# Side-chain replacements in a minibinder against a MOSC domain-containing protein

The target was a MOSC domain-containing protein from a Myxococcales bacterium.

Target sequence: MTSVDRASPSFAALEEAWSAQDGARTGAIELLVARLGGGDHRCLTEAELCPERGLIGDRWERGEQPSLGRQITLMDVRVAQLVCAGKEMHLSGDNLLVDLDLSEVALPVGSDLRVGSVCLRVTQEPHRGCKIFAARFGLDALKWVNWRAHRPRRLRGVNCQVITGGTVEIGDCLRR

Starting binder: GKFPKITAEELREFQEKMDGRAFRKFLRELPELAKKRKLTREEAREFRRKKMRQFFEKFRQLNKKKEEKR

All structures and outcomes below were computed, and none was measured in an experiment.

## 1. G1D/R24M/L27Y

The first mutant, G1D/R24M/L27Y, had lower predicted affinity than the starting binder, which served as the template, the best design so far. It added an acid at the N-terminus, and in helix 2 removed a positive charge and introduced an aromatic ring. Neither design settled reliably on the target, so contacts could not explain the loss.

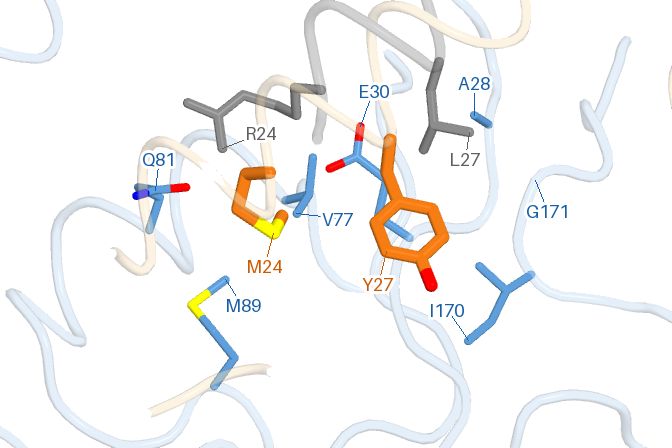
R24M/L27Y near target E30, V77, Q81 and I170, with old side chains gray, new ones orange and target residues blue. These views use one predicted model apiece and draw its polar contacts as dashes; the description keeps to bonds found in a majority of the models.

## 2. G1M

With G1M alone, computed binding stayed about level. Methionine gave the flexible N-terminus a hydrophobic side chain, but the binder's placement remained uncertain and the template was kept.

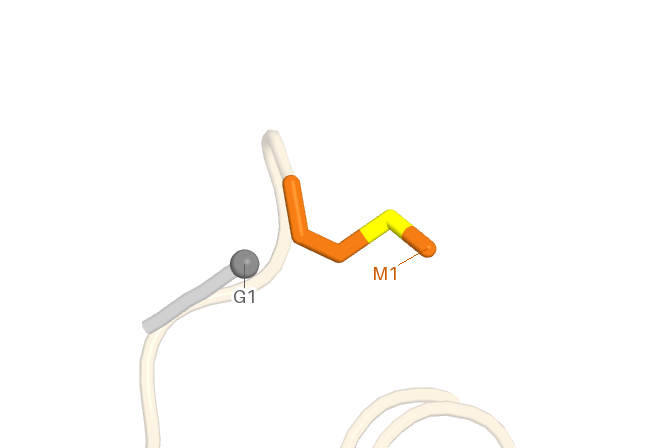
G1M, with the old binder laid onto the new pose and no target residue close enough to draw.

## 3. F3R/R24Q

Computed binding went down for F3R/R24Q. The pair traded an aromatic ring for a charge in the N-terminal loop and neutralized an arginine in helix 2. With no dependable pose, neither replacement could be singled out, and both were dropped.

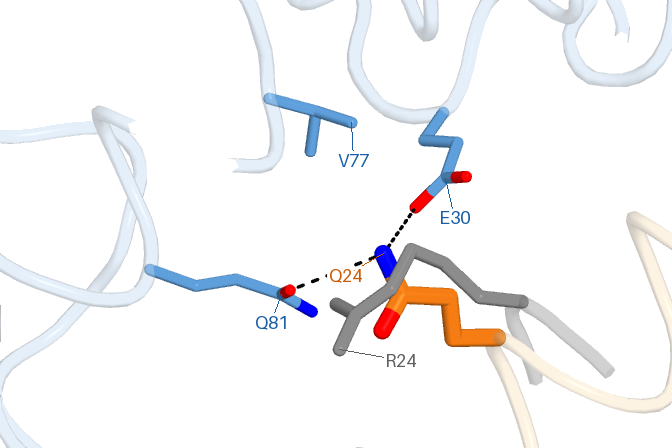
R24Q with target E30, V77 and Q81.

## 4. I6H/L27Y/R28D

I6H/L27Y/R28D lowered predicted affinity. Two aliphatic side chains, in the loop and helix 2, became more polar rings, while position 28 reversed its charge. There was still no trustworthy interface to interpret, and the template stood.

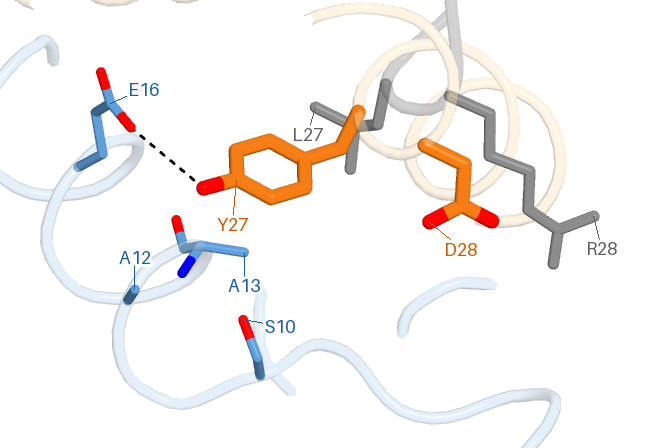
L27Y/R28D near target S10, A12, A13 and E16, with the old binder laid onto the new pose.

## 5. K2I/A8L

For K2I/A8L, predicted affinity was lower than the template's. Extra hydrophobic bulk in the loop and helix 1 did not produce a well-defined complex, and the mutant was set aside.

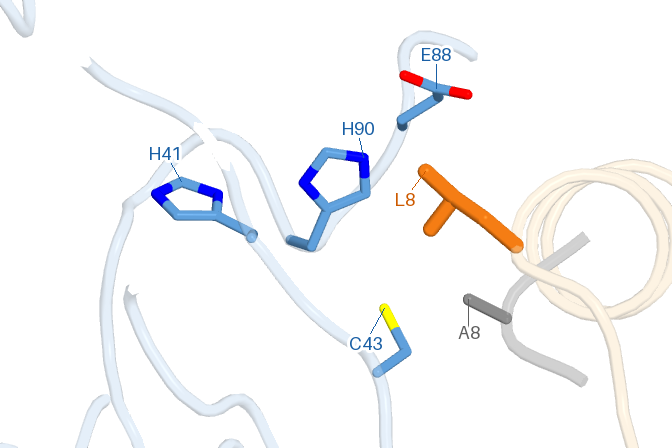
A8L with target H41, C43, E88 and H90.

## 6. R12D/R28E/P31G

R12D/R28E/P31G left computed binding essentially unchanged. Arginines in helices 1 and 2 became acids, and a rigid proline became a flexible glycine. Because the pose stayed unresolved, this said little about what those positions needed. The template was retained.

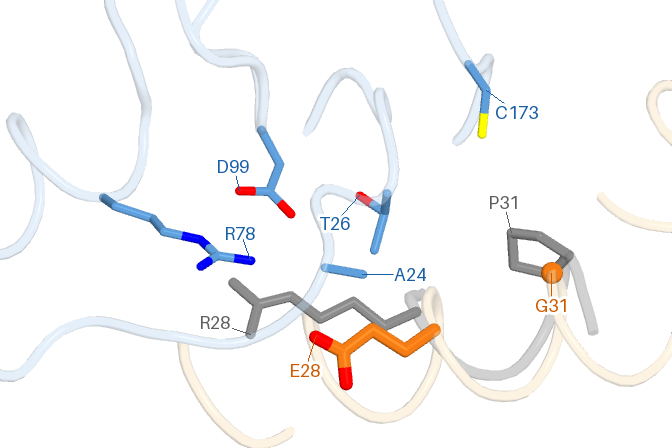
R28E/P31G near target T26, R78, D99 and C173.

## 7. K2R/Q15F/R28D

Combining K2R/Q15F/R28D sent computed binding down. The mutant kept the loop's charge, put a ring on helix 1 and again made position 28 acidic. It too lacked a credible pose, leaving the cause unknown and the starting binder as template.

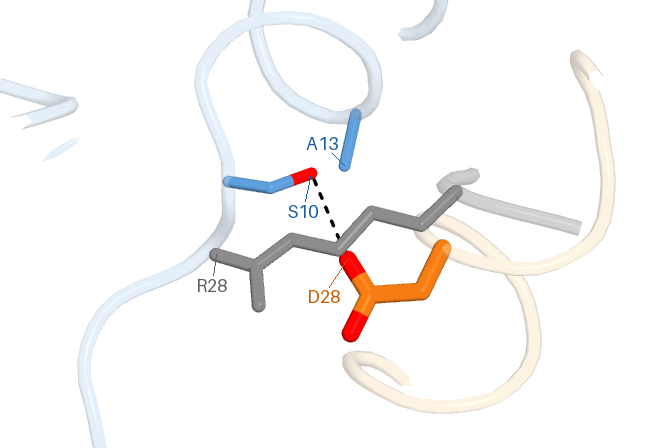
R28D near target S10 and A13, with the old binder laid onto the new pose.

## 8. K5L/L11F

Predicted affinity was higher with K5L/L11F, which became the template. An interpretable pose appeared, with F11 in helix 1 resting against target C43, L44 and T45, while L5 in the loop made no lasting contact. The broad phenylalanine ring plausibly anchored the helix on this strand, though the replacements were not tested separately.

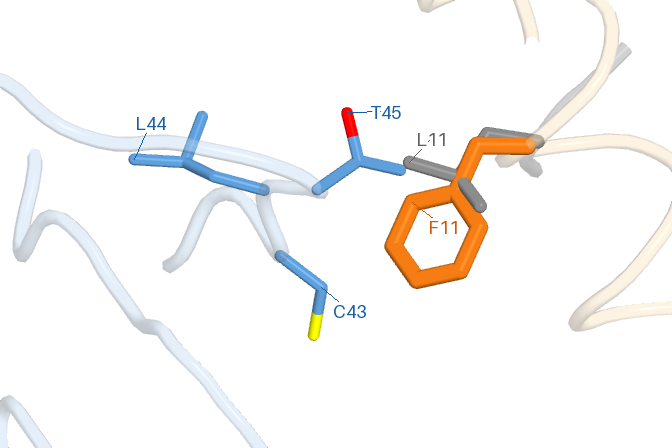
L11F with target C43, L44 and T45, the old binder laid onto the new pose.

## 9. G1R

G1R raised computed binding and was carried forward. Glycine had only grazed target E46, and arginine found no stable partner. Farther along, binder R49 in helix 3 began to pack against target E169. The gain belonged to G1R, but its own contacts did not explain it.

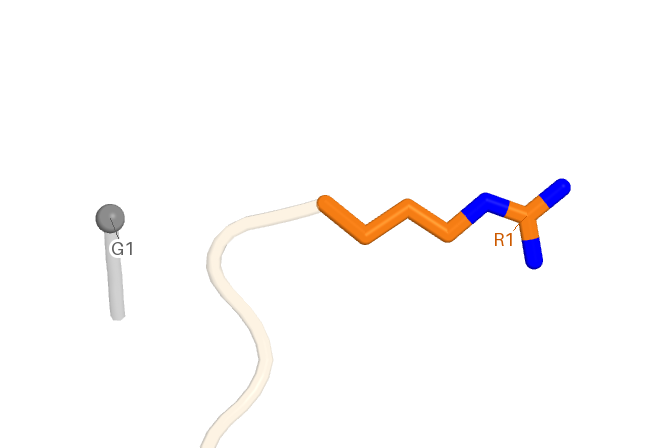
G1R, with the old binder laid onto the new pose and no target residue within drawing range.

## 10. A8E/Q15R/E32A

Computed binding went up with A8E/Q15R/E32A, giving a new template. In helix 1, A8 had merely brushed target C43, whereas E8 formed a salt bridge with target R42 and packed against L44. R15 kept glutamine's contact with target C43 and also reached L31. Position 32 in helix 2 stayed off the interface.

The pose shifted as well. Binder F11 left target C43 and L44 and gained L31, binder R24 paired with target E30, and the backbone of binder I6 hydrogen-bonded to target T45. Binder F23 lost its packing on target I170. Better charge pairing probably helped, although no replacement was isolated.

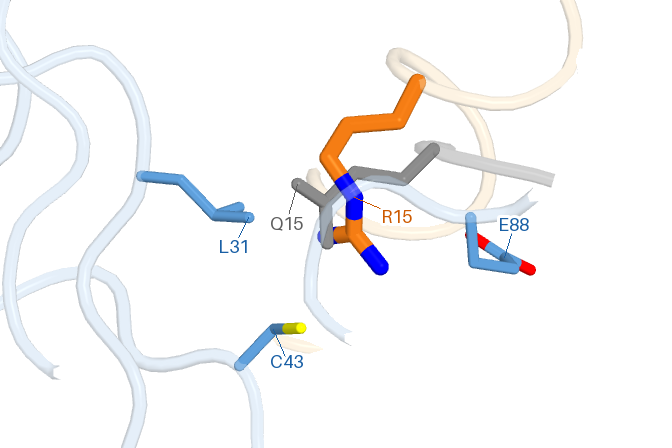
Q15R with target L31, C43 and E88.

## 11. F11M/R15F/F23M

Predicted affinity was far lower for F11M/R15F/F23M, and the template was kept. F11 had lain against target L31, T45 and I170, but in a shifted pose M11 touched L44 and T45. F15 retained arginine's packing partners and added target T45, while M23 in helix 2 lost phenylalanine's light touch on target I170. The hydrogen bond from binder I6 also disappeared.

Flexible methionines may have covered the hydrophobic patch at target L31 and I170 less well than rings did. Losing the charge at position 15 could also have contributed.

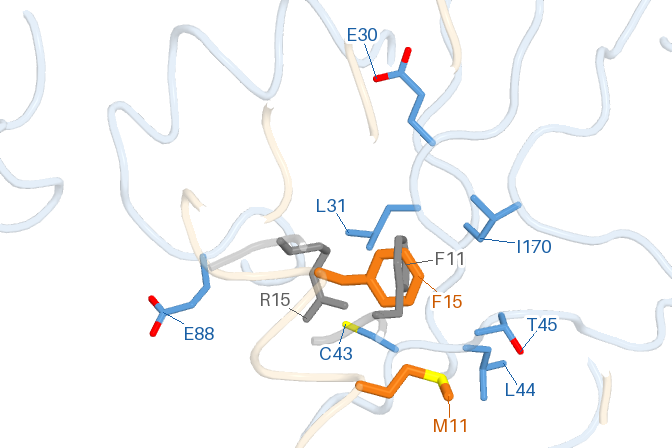
F11M/R15F near target L31, C43, L44, T45 and I170.

## 12. R28K/P31N

The mutant R28K/P31N showed higher predicted affinity and took over as template. Both replacements lay in helix 2. K28 still packed on target T26 but no longer showed arginine's close approach to the like-charged target R78. P31 had made no consistent contact, whereas N31 hydrogen-bonded to the backbone of target G171.

As the pose moved, binder R12 gained a salt bridge to target E88 and a hydrogen bond to H90, while binder I6 left target T45 and binder R15 left C43. Reduced repulsion and the new polar contacts likely outweighed those losses.

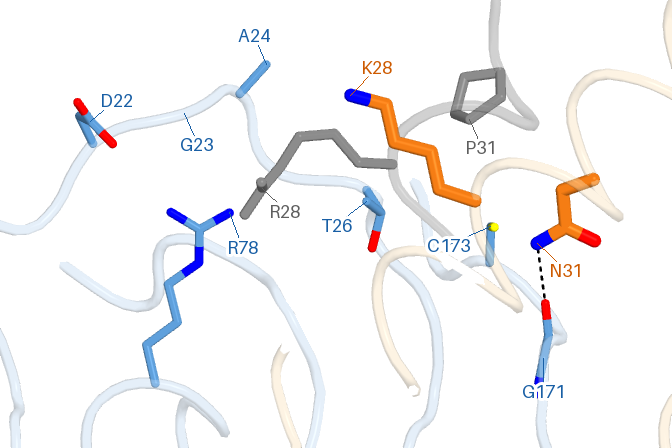
R28K/P31N near target T26, R78, G171 and C173.

## 13. R45E

Computed binding went down sharply with R45E, which was discarded. From helix 3, R45 had formed salt bridges with target E169 and D172 and a hydrogen bond to the backbone of T167. With glutamate, the binder no longer had a reliable pose. Placing an acid against this acidic patch probably turned attraction into repulsion.

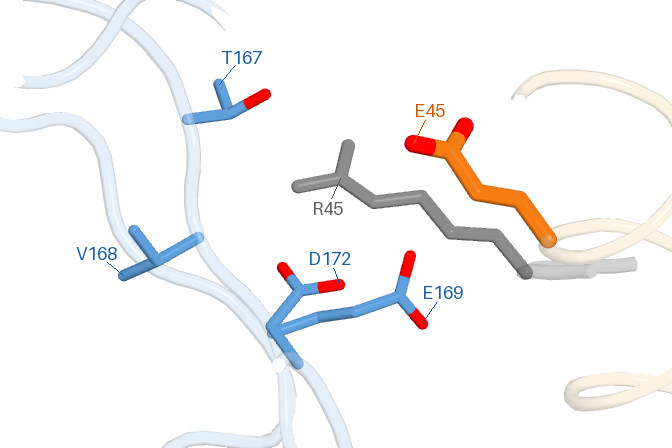
R45E near target T167, E169 and D172, with the mutant laid onto the earlier design's pose.

## 14. L5P/G20N/R41H

L5P/G20N/R41H brought higher predicted affinity and became the template. Position 5 remained without a target partner. In helix 2, G20 had skimmed target E30 and Q81, and N20 now packed against Q81 and M89.

In helix 3, H41 kept arginine's contact with target G116 but gave up packing on V115, a hydrogen bond to T167 and a salt bridge to D172. Binder R45 also lost its salt bridge with target E169. The packing of N20, or a loop stiffened by proline, may have compensated, but the contacts only partly accounted for the gain.

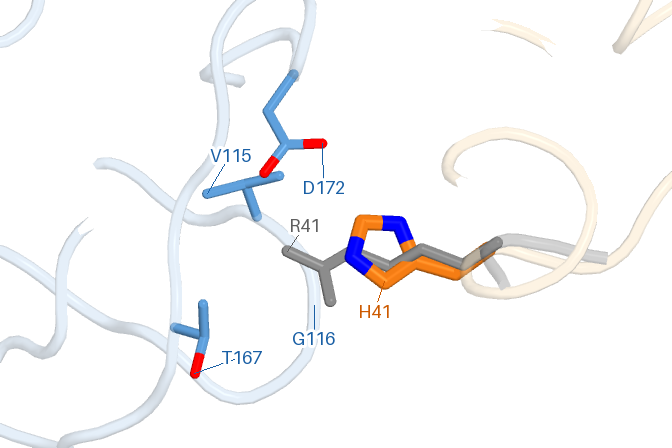
R41H with target V115, G116, T167 and D172.

## 15. R15H/R48H

With R15H/R48H, predicted affinity was much lower, so the template stayed. R15 had hydrogen-bonded to the backbone of target E30, while R48 in helix 3 had packed on target G171 and formed a salt bridge with D172. Both histidines made only glancing contacts. Binder R12 lost its hydrogen bond to target H90, and binder L27 and N31 let go of target G171. Histidine, shorter and mostly uncharged, apparently could not stand in for arginine at one or both sites.

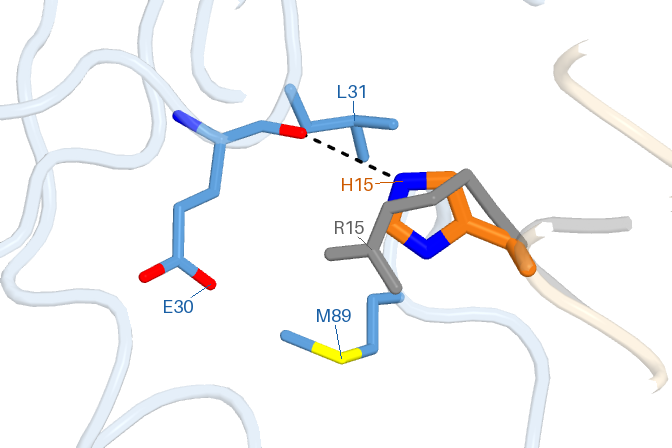
R15H with target E30, L31 and M89.

## 16. E8S/R45E

E8S/R45E drove computed binding far down and was not kept. S8 hydrogen-bonded to the backbone of target C43 but lost glutamate's salt bridge with R42 and its packing on L44. E45 abandoned target T167, E169 and D172 for V115 and the backbone of G116. Since R45E alone had been very damaging in an earlier template, it probably explained much of this loss, and the cost of E8S remained unclear.

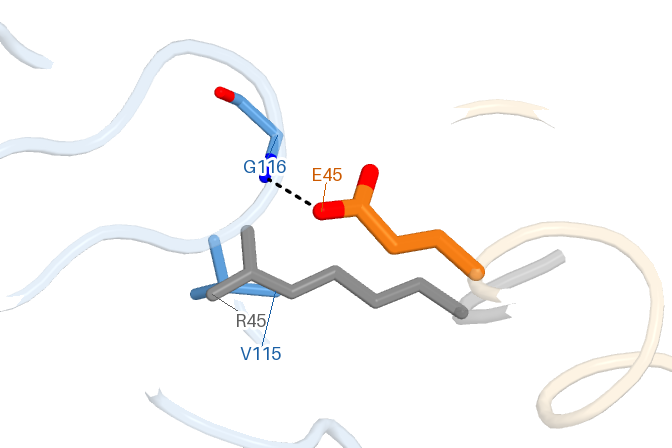
R45E near target V115 and G116, with the old binder laid onto the new pose.

## The final design and what the target favors

Mutant 14 was the best overall, with a confidently modelled interface and far higher predicted affinity than the start. It carried G1R/K5P/A8E/L11F/Q15R/G20N/R28K/P31N/E32A/R41H.

Final binder: RKFPPITEEEFREFREKMDNRAFRKFLKELNALAKKRKLTHEEAREFRRKKMRQFFEKFRQLNKKKEEKR

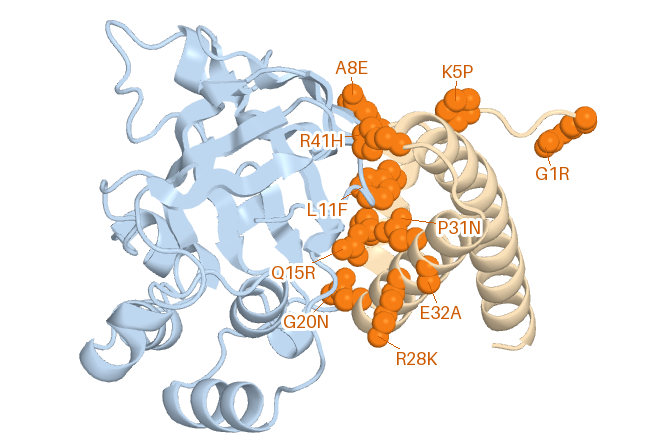
The whole final complex, with the target pale blue, the binder pale orange and side chains that differ from the start as orange spheres.

The predictions favored a hydrophobic center, with binder F11 against target L31, T45 and I170, and binder F23 and M52 also against I170. Around it they favored long, positive side chains facing target acids: R45 and R48 at D172, R49 at E169, R24 at E30 and D99, and R12 at E88. Binder E8 supplied the opposite charge for target R42. Binder R15 and N31 provided hydrogen bonds to the target backbone at E30 and G171, and binder N20 fitted against target Q81 and M89.

The clearest thing to avoid was an acid at binder position 45. On evidence from combined replacements only, the predictions also disfavored trading the rings at 11 and 23 for methionine, or the arginines at 15 and 48 for shorter, less charged side chains.